The target was an HNH nuclease domain-containing protein.

Target sequence: MKLSKTENLKFRQFLAYEYPVCQICGKAPSDDAHHVRYGCYGADKDDRKQIAVCRACHDWCHDHKHESIEKYEELADENWAEYEASL

Starting nanobody, numbered sequentially along its chain: QWQLVESGGGLVQAGGSLRLSCTASGFTVSDYVMGWYRQTAGNEREWVAFIKRDGRTLYADSVKGRFTISRDNAKNTVYLQMNSLKPEDTAVYYCATRIPAEDWPRMYWGQGTPVTVSS

Predicted structure:
Amino acid sequence: MKLSKTENLKFRQFLAYEYPVCQICGKAPSDDAHHVRYGCYGADKDDRKQIAVCRACHDWCHDHKHESIEKYEELADENWAEYEASL
Amino acid sequence: QWQLVESGGGLVQAGGSLRLSCTASGFTVSDYVMGWYRQTAGNEREWVAFIKRDGRTLYADSVKGRFTISRDNAKNTVYLQMNSLKPEDTAVYYCATRIPAEDWPRMYWGQGTPVTVSS
Repeated sequence: MKLSKTENLKFRQFLAYEYPVCQICGKAPSDDAHHVRYGCYGADKDDRKQIAVCRACHDWCHDHKHESIEKYEELADENWAEYEASL
Repeated sequence: QWQLVESGGGLVQAGGSLRLSCTASGFTVSDYVMGWYRQTAGNEREWVAFIKRDGRTLYADSVKGRFTISRDNAKNTVYLQMNSLKPEDTAVYYCATRIPAEDWPRMYWGQGTPVTVSS
């Protein structure tokens, strides 16, 4: 599912405010959102499935695509549910 | 312009207490998430505590029950009350917040205040 540019910016701001610490390592500041199902497989990308991560953990997710999807898809779904509850 | 001024660091005996302060100017602390990080020599900075815009507080497991973050909106100041201090709490403590940006907010750091806990 694609969000509008405005909707995606609102969701990204929610992630940054609610999860200022990387959701993977629990130590470093979050500095981006990671799409758990992302672009190189196009048809599976879902703008609702994002997690707040630091640079190192973001790089790890890109280097370990299948493992990162298995580990963090539920967290991404929980983040979206929290965002929807905040609206 | 935005400024974070940290104070209250120093030398303390194990078991003792310190209160760190972070006074902000250029913005209102209650409009942003405010937090504390710490860094030891040779290591990455690690999160200690933050206080959300709505006042909810969260803590790293290593400090939970010993440290308390709080906010005084009248003084535009955030505090970290550190009790039952241990030698492993020795670090430079940084006050931090998010700078608004079009995409992802960036971290803004204070200069740091050193804390040394002696045995």

All structures and binding outcomes here came from a model, and none was measured.

## Mutant 1

The binder received phenylalanine in place of Tyr32, glutamine in place of Arg53 and isoleucine in place of Arg56. Tyr32 had no stable contact, Arg53 grazed target Tyr17, and Arg56 formed a salt bridge with target Glu18. Predicted affinity was essentially unchanged, so the starting design remained the incumbent, the best so far and the parent of the next mutant. Gln53 packed against Tyr17, but the bridge disappeared, as did binder Trp109's contact with target Pro29. Gains and losses may have cancelled.

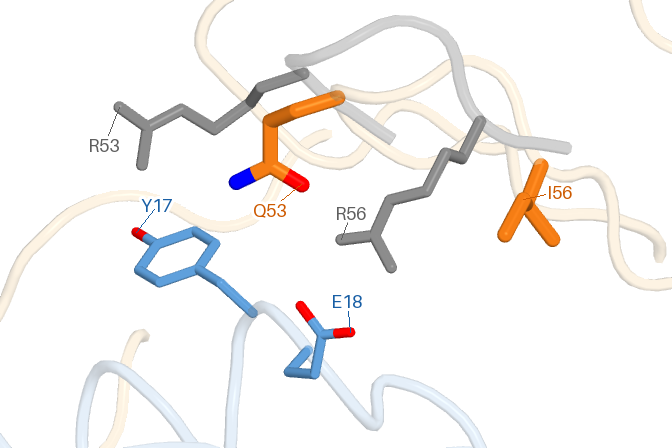
Glutamine in place of Arg53 and isoleucine in place of Arg56 near target Tyr17 and Glu18, with old side chains gray, new ones orange and target residues blue. Throughout, dashed lines are the polar contacts of just the one model drawn; only those that persist from model to model count as bonds in the text.

## Mutant 2

Isoleucine went in place of Asp31, a CDR1 residue with no lasting target contact. Predicted affinity held level, and the incumbent stayed. Isoleucine found no partner either, suggesting that the added hydrophobic surface was out of reach.

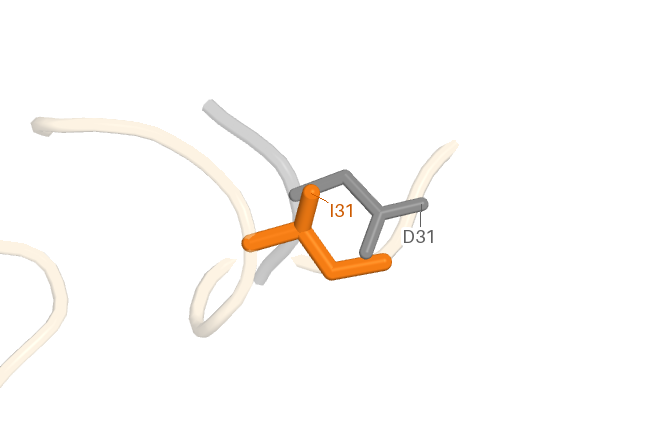
Isoleucine in place of Asp31, with no target residue close enough to draw.

## Mutant 3

In CDR3, tyrosine was put in place of Glu102, which brushed target Leu9. The mutant was a comparable predicted binder and was not kept. It gained a backbone hydrogen bond to target Gln13, apparently of little net value.

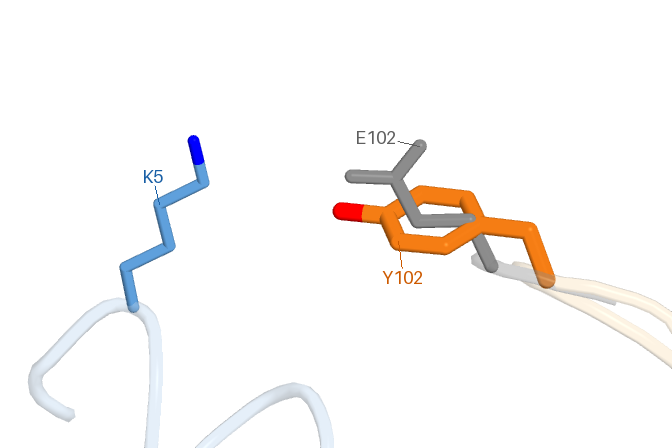
Tyrosine in place of Glu102, near target Lys5.

## Mutant 4

Leucine was tried in place of Ala101, which lightly touched target Gln13. Predicted affinity decreased. Leu101 made a backbone hydrogen bond to Gln13, so the contacts did not explain the decline.

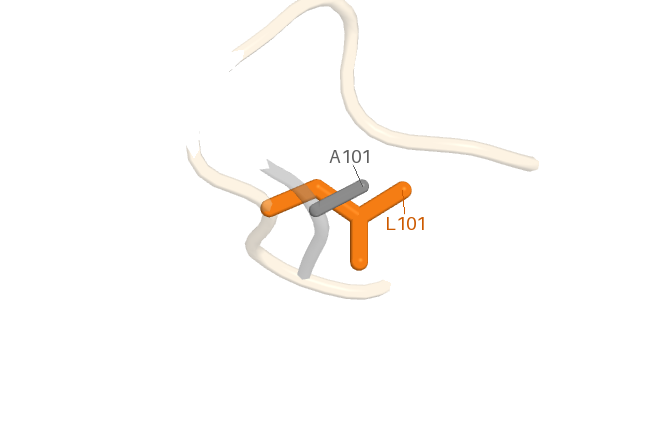
Leucine in place of Ala101, with no target residue near enough to show.

## Mutant 5

This mutant carried isoleucine in place of Arg98 and tryptophan in place of Met107. Arg98 had hydrogen-bonded to target Ser30, including its backbone, while Met107 lay against target Pro29. The result was a poorer predicted binder. Ile98 packed against target Tyr17 and Pro20, and Trp107 touched Pro20 and Pro29 and bonded to the Ser30 backbone. The extra packing perhaps failed to repay arginine's lost hydrogen bonds, although neither swap was tested alone.

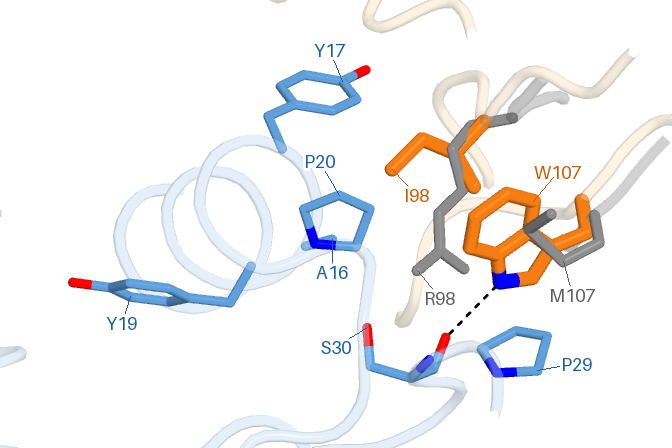
Isoleucine in place of Arg98 and tryptophan in place of Met107, with target Tyr17, Pro20, Pro29 and Ser30.

## Mutant 6

Three swaps put arginine in place of Lys52, aspartate in place of Gly55 and tryptophan in place of Met107. Lys52 had held target Glu18 through packing, a salt bridge and a hydrogen bond to its backbone. Gly55 had no regular partner, and Met107 touched target Pro29. Predicted affinity decreased. Arg52 kept the Glu18 contacts and also bridged to target Glu82, Asp55 stayed free, and Trp107 met target Pro20. Elsewhere, binder Trp104 lost its bond to the target's Ser30 backbone and binder Trp109 left Pro29, losses that may have outweighed the gains.

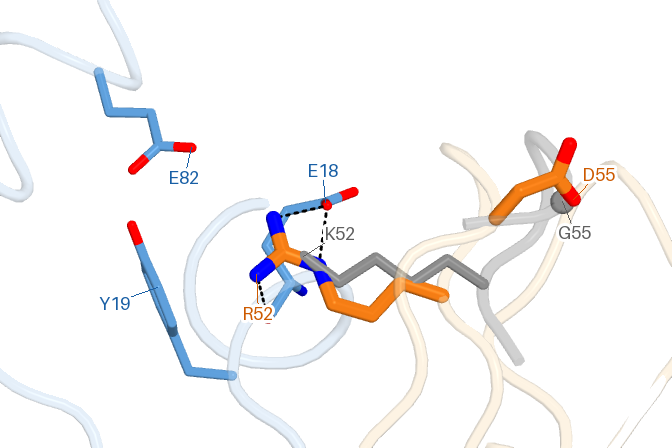
Arginine in place of Lys52 and aspartate in place of Gly55, with target Glu18, Tyr19 and Glu82.

## Mutant 7

Phenylalanine went in place of Arg53, the CDR2 residue that grazed target Tyr17. Predicted affinity increased, and this mutant became the incumbent. Phe53 packed against Tyr17, while binder Trp104 gained a hydrogen bond to target Ser30. An aromatic ring probably suited the tyrosine surface better than a flexible, charged chain.

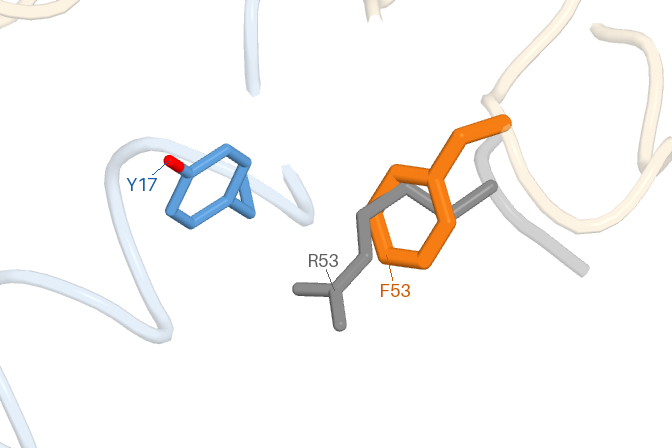
Phenylalanine in place of Arg53, beside target Tyr17.

## Mutant 8

Arginine returned in place of Phe53, along with leucine in place of Ile99. Phe53 had rested on target Tyr17, whereas Ile99 made no consistent contact. This was a poorer predicted binder. Leu99 only skimmed Tyr17, and Arg53 bridged to target Glu18 while binder Lys52 lost its bonds there. The arginine seemingly gave up aromatic packing merely to compete for an occupied partner.

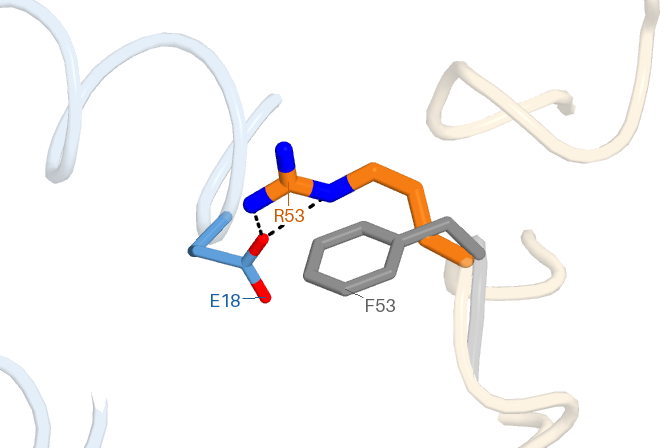
Arginine in place of Phe53 near target Glu18, with the old binder laid onto the new pose.

## Mutant 9

The swaps were isoleucine in place of Phe50, which covered target Pro20 and Val21, and histidine in place of Arg56, which bridged to target Glu18. Together they decreased predicted affinity. Ile50 reached only Pro20, and His56 made no stable contact. Either the reduced hydrophobic cover or the missing charge pair could have been responsible.

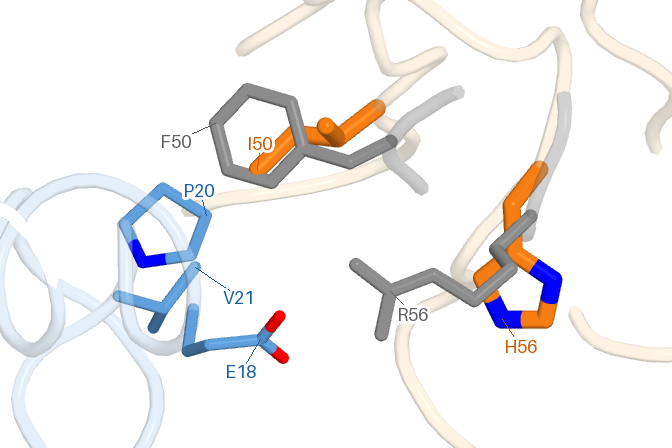
Isoleucine in place of Phe50 and histidine in place of Arg56, with target Glu18, Pro20 and Val21.

## Mutant 10

Tyrosine was put in place of Trp104. This CDR3 tryptophan nestled among target Arg12, Leu15, Ala16, Ser30, Asp31, Asp32, Ala33 and Ala52, and hydrogen-bonded to Ser30. Predicted affinity decreased. Tyrosine still bonded to Ser30 but lost the bond to its backbone and the packing with Leu15 and Ala52. The smaller ring probably filled the site less well in this background.

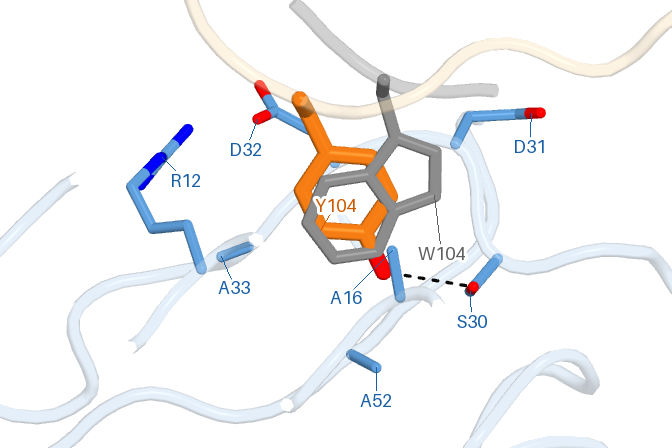
Tyrosine in place of Trp104, among target Arg12, Ala16, Ser30 to Ala33 and Ala52.

## Mutant 11

Histidine went in place of Lys52, which bonded to both the carboxylate and the backbone of target Glu18. Predicted affinity scarcely moved, and the incumbent stood. His52 packed against target Glu18 and Pro20, suggesting that close packing could substitute for the salt bridge.

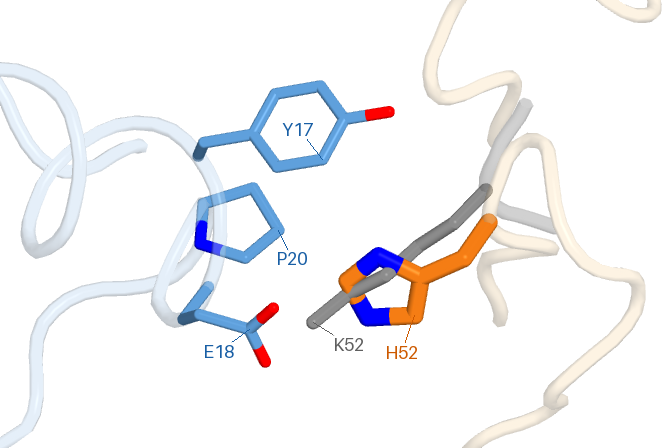
Histidine in place of Lys52, with target Tyr17, Glu18 and Pro20.

## Mutant 12

Phenylalanine was tried in place of Trp104, which lay between the target's helix around Ala16 and its Ser30 to Ala33 segment. A poorer predicted binder resulted. Phe104 retained much of the packing but missed target Leu15 and Ala52 and made no hydrogen bond to Ser30. Its smaller size and lack of a polar group may both have mattered.

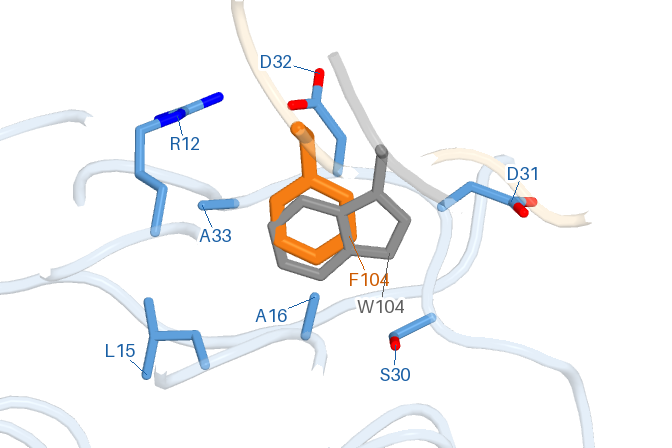
Phenylalanine in place of Trp104, among target Arg12, Leu15, Ala16 and Ser30 to Ala33.

## Mutant 13

This mutant combined aspartate in place of Gly55, lysine in place of Arg98 and tyrosine in place of Trp104. Gly55 had no lasting contact, Arg98 engaged target Pro20 and Ser30, and Trp104 filled the site beside Ser30. It was a better predicted binder, and all three swaps joined Phe53 in the new incumbent.

Lys98 kept hydrogen bonds to Ser30 and packed against target Tyr17 and Pro20. Tyr104 bonded to Ser30 and, unlike in mutant 10, retained contact with target Arg12. Binder Pro105 gained packing with target Gln13 and Tyr17, while Asp55 remained free. Since tyrosine alone had been unfavorable, its companions may have helped CDR3 settle differently, but no single swap could be credited.

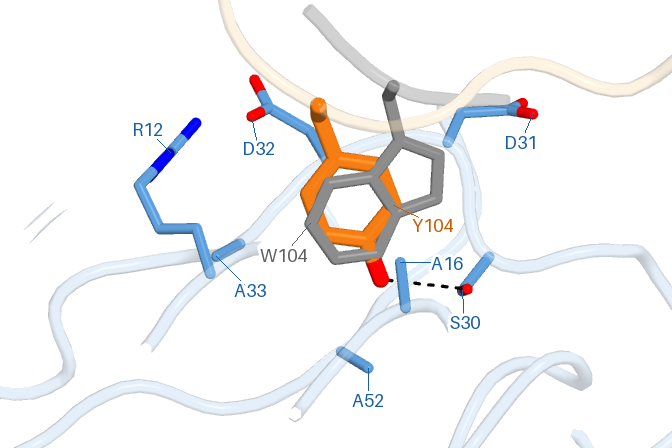
Tyrosine in place of Trp104, with target Arg12, Ala16, Ser30 to Ala33 and Ala52.

## Mutant 14

CDR3 received histidine in place of Lys98, asparagine in place of Tyr104 and tryptophan in place of Pro105. On the target, Lys98 had touched Tyr17, Pro20 and Ser30; Tyr104 had met Arg12, Ala16 and Ser30 to Ala33; and Pro105 had lain against Gln13, Ala16 and Tyr17. Predicted affinity decreased sharply. His98 kept only the bond to the Ser30 backbone, and Asn104 merely brushed target Arg12 and Asp32. Trp105 took over much of the vacated site, but a ring supplied from the neighboring position apparently could not offset the combined losses.

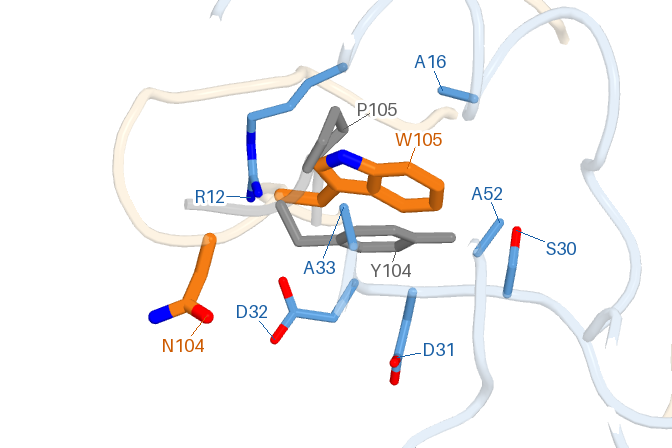
Tryptophan in place of Pro105 and asparagine in place of Tyr104 near target Arg12, Ala16 and Ser30 to Ala33, with the old binder laid onto the new pose.

## Mutant 15

Threonine went in place of Lys52, which packed against target Glu18 and held it by a salt bridge and a hydrogen bond. The mutant was a far poorer predicted binder. Thr52 made no stable contact, so the short, neutral side chain probably surrendered lysine's interactions without the compensating packing seen with histidine.

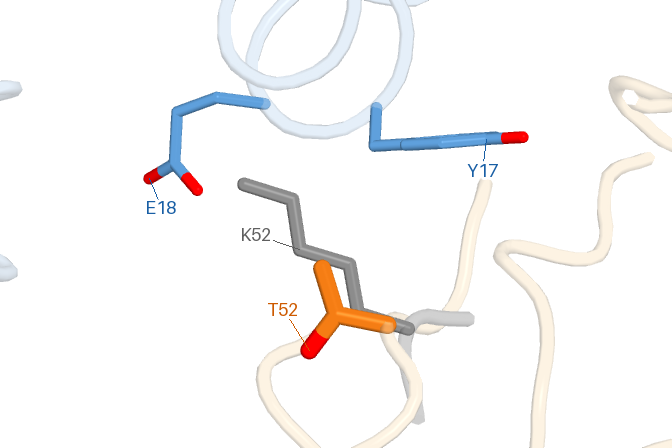
Threonine in place of Lys52, near target Tyr17 and Glu18.

## Mutant 16

Leucine in place of Phe50 was paired with histidine in place of Arg56. Phe50 had covered target Pro20 and Val21, and Arg56 had bridged to target Glu18. Predicted affinity stayed about the same, and the incumbent was retained. Leu50 touched only Pro20, and His56 had no steady partner. These losses resembled those of mutant 9, so the different outcome might have reflected leucine's shape or the changed background.

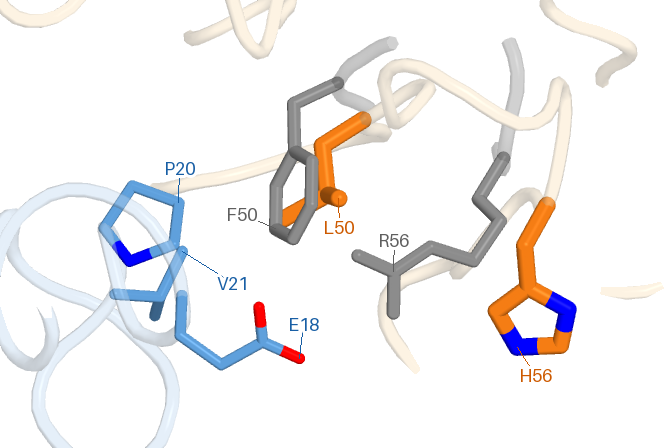
Leucine in place of Phe50 and histidine in place of Arg56, with target Glu18, Pro20 and Val21.

## Mutant 17

Threonine in place of Lys52 was combined with arginine in place of Asp54. Lys52 had gripped target Glu18, while Asp54 had no persistent contact. Predicted affinity increased, and both swaps were kept. Arg54 packed against Glu18 and formed a salt bridge with target Glu82. Thr52 now hydrogen-bonded to Glu18 and packed against it and target Pro20. Only Arg54 distinguished this design from mutant 15, so it accounted for the rescue. Exchanging a negative charge for a positive one near two glutamates plausibly drew threonine within reach.

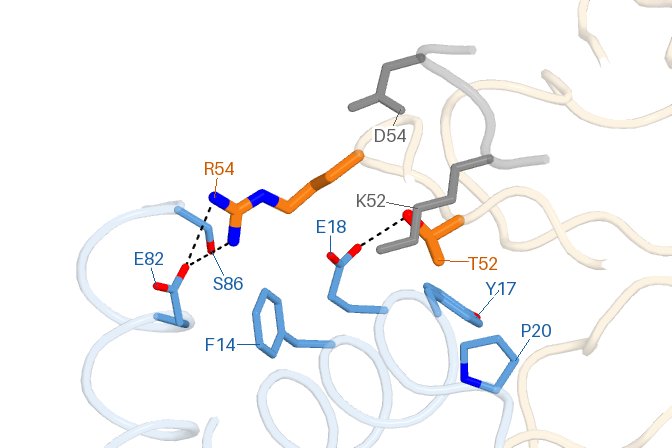
Threonine in place of Lys52 and arginine in place of Asp54, with target Tyr17, Glu18, Pro20 and Glu82.

## The resulting design

Mutant 17 was the best overall and a far better predicted binder than the start. It carried Thr52, Phe53, Arg54, Asp55, Lys98 and Tyr104.

Final sequence: QWQLVESGGGLVQAGGSLRLSCTASGFTVSDYVMGWYRQTAGNEREWVAFITFRDRTLYADSVKGRFTISRDNAKNTVYLQMNSLKPEDTAVYYCATKIPAEDYPRMYWGQGTPVTVSS

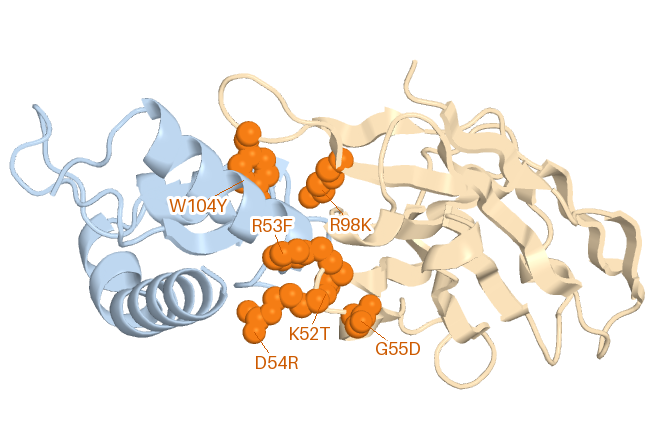
The final complex, with the target pale blue, the binder pale orange and side chains that differ from the start as orange spheres.

In CDR2, the predictions favored an aromatic residue at 53 against target Tyr17 and positive charge near target Glu18 and Glu82. Threonine at 52 was favored only alongside Arg54. In CDR3, they favored a long hydrogen-bond donor at 98 for target Ser30, and an aromatic ring with a polar group at 104: tryptophan with Arg98, or tyrosine in company with Lys98 and Asp55. The final model also retained binder Pro105 against the target helix, with binder Tyr37, Trp47 and Phe50 covering the hydrophobic surface of target Pro20, Val21 and Pro29.

The predictions argued against leucine at 101, a smaller ring at 104 or threonine at 52 without supporting swaps, and combinations that stripped hydrogen bonds from 98 or the ring from 104.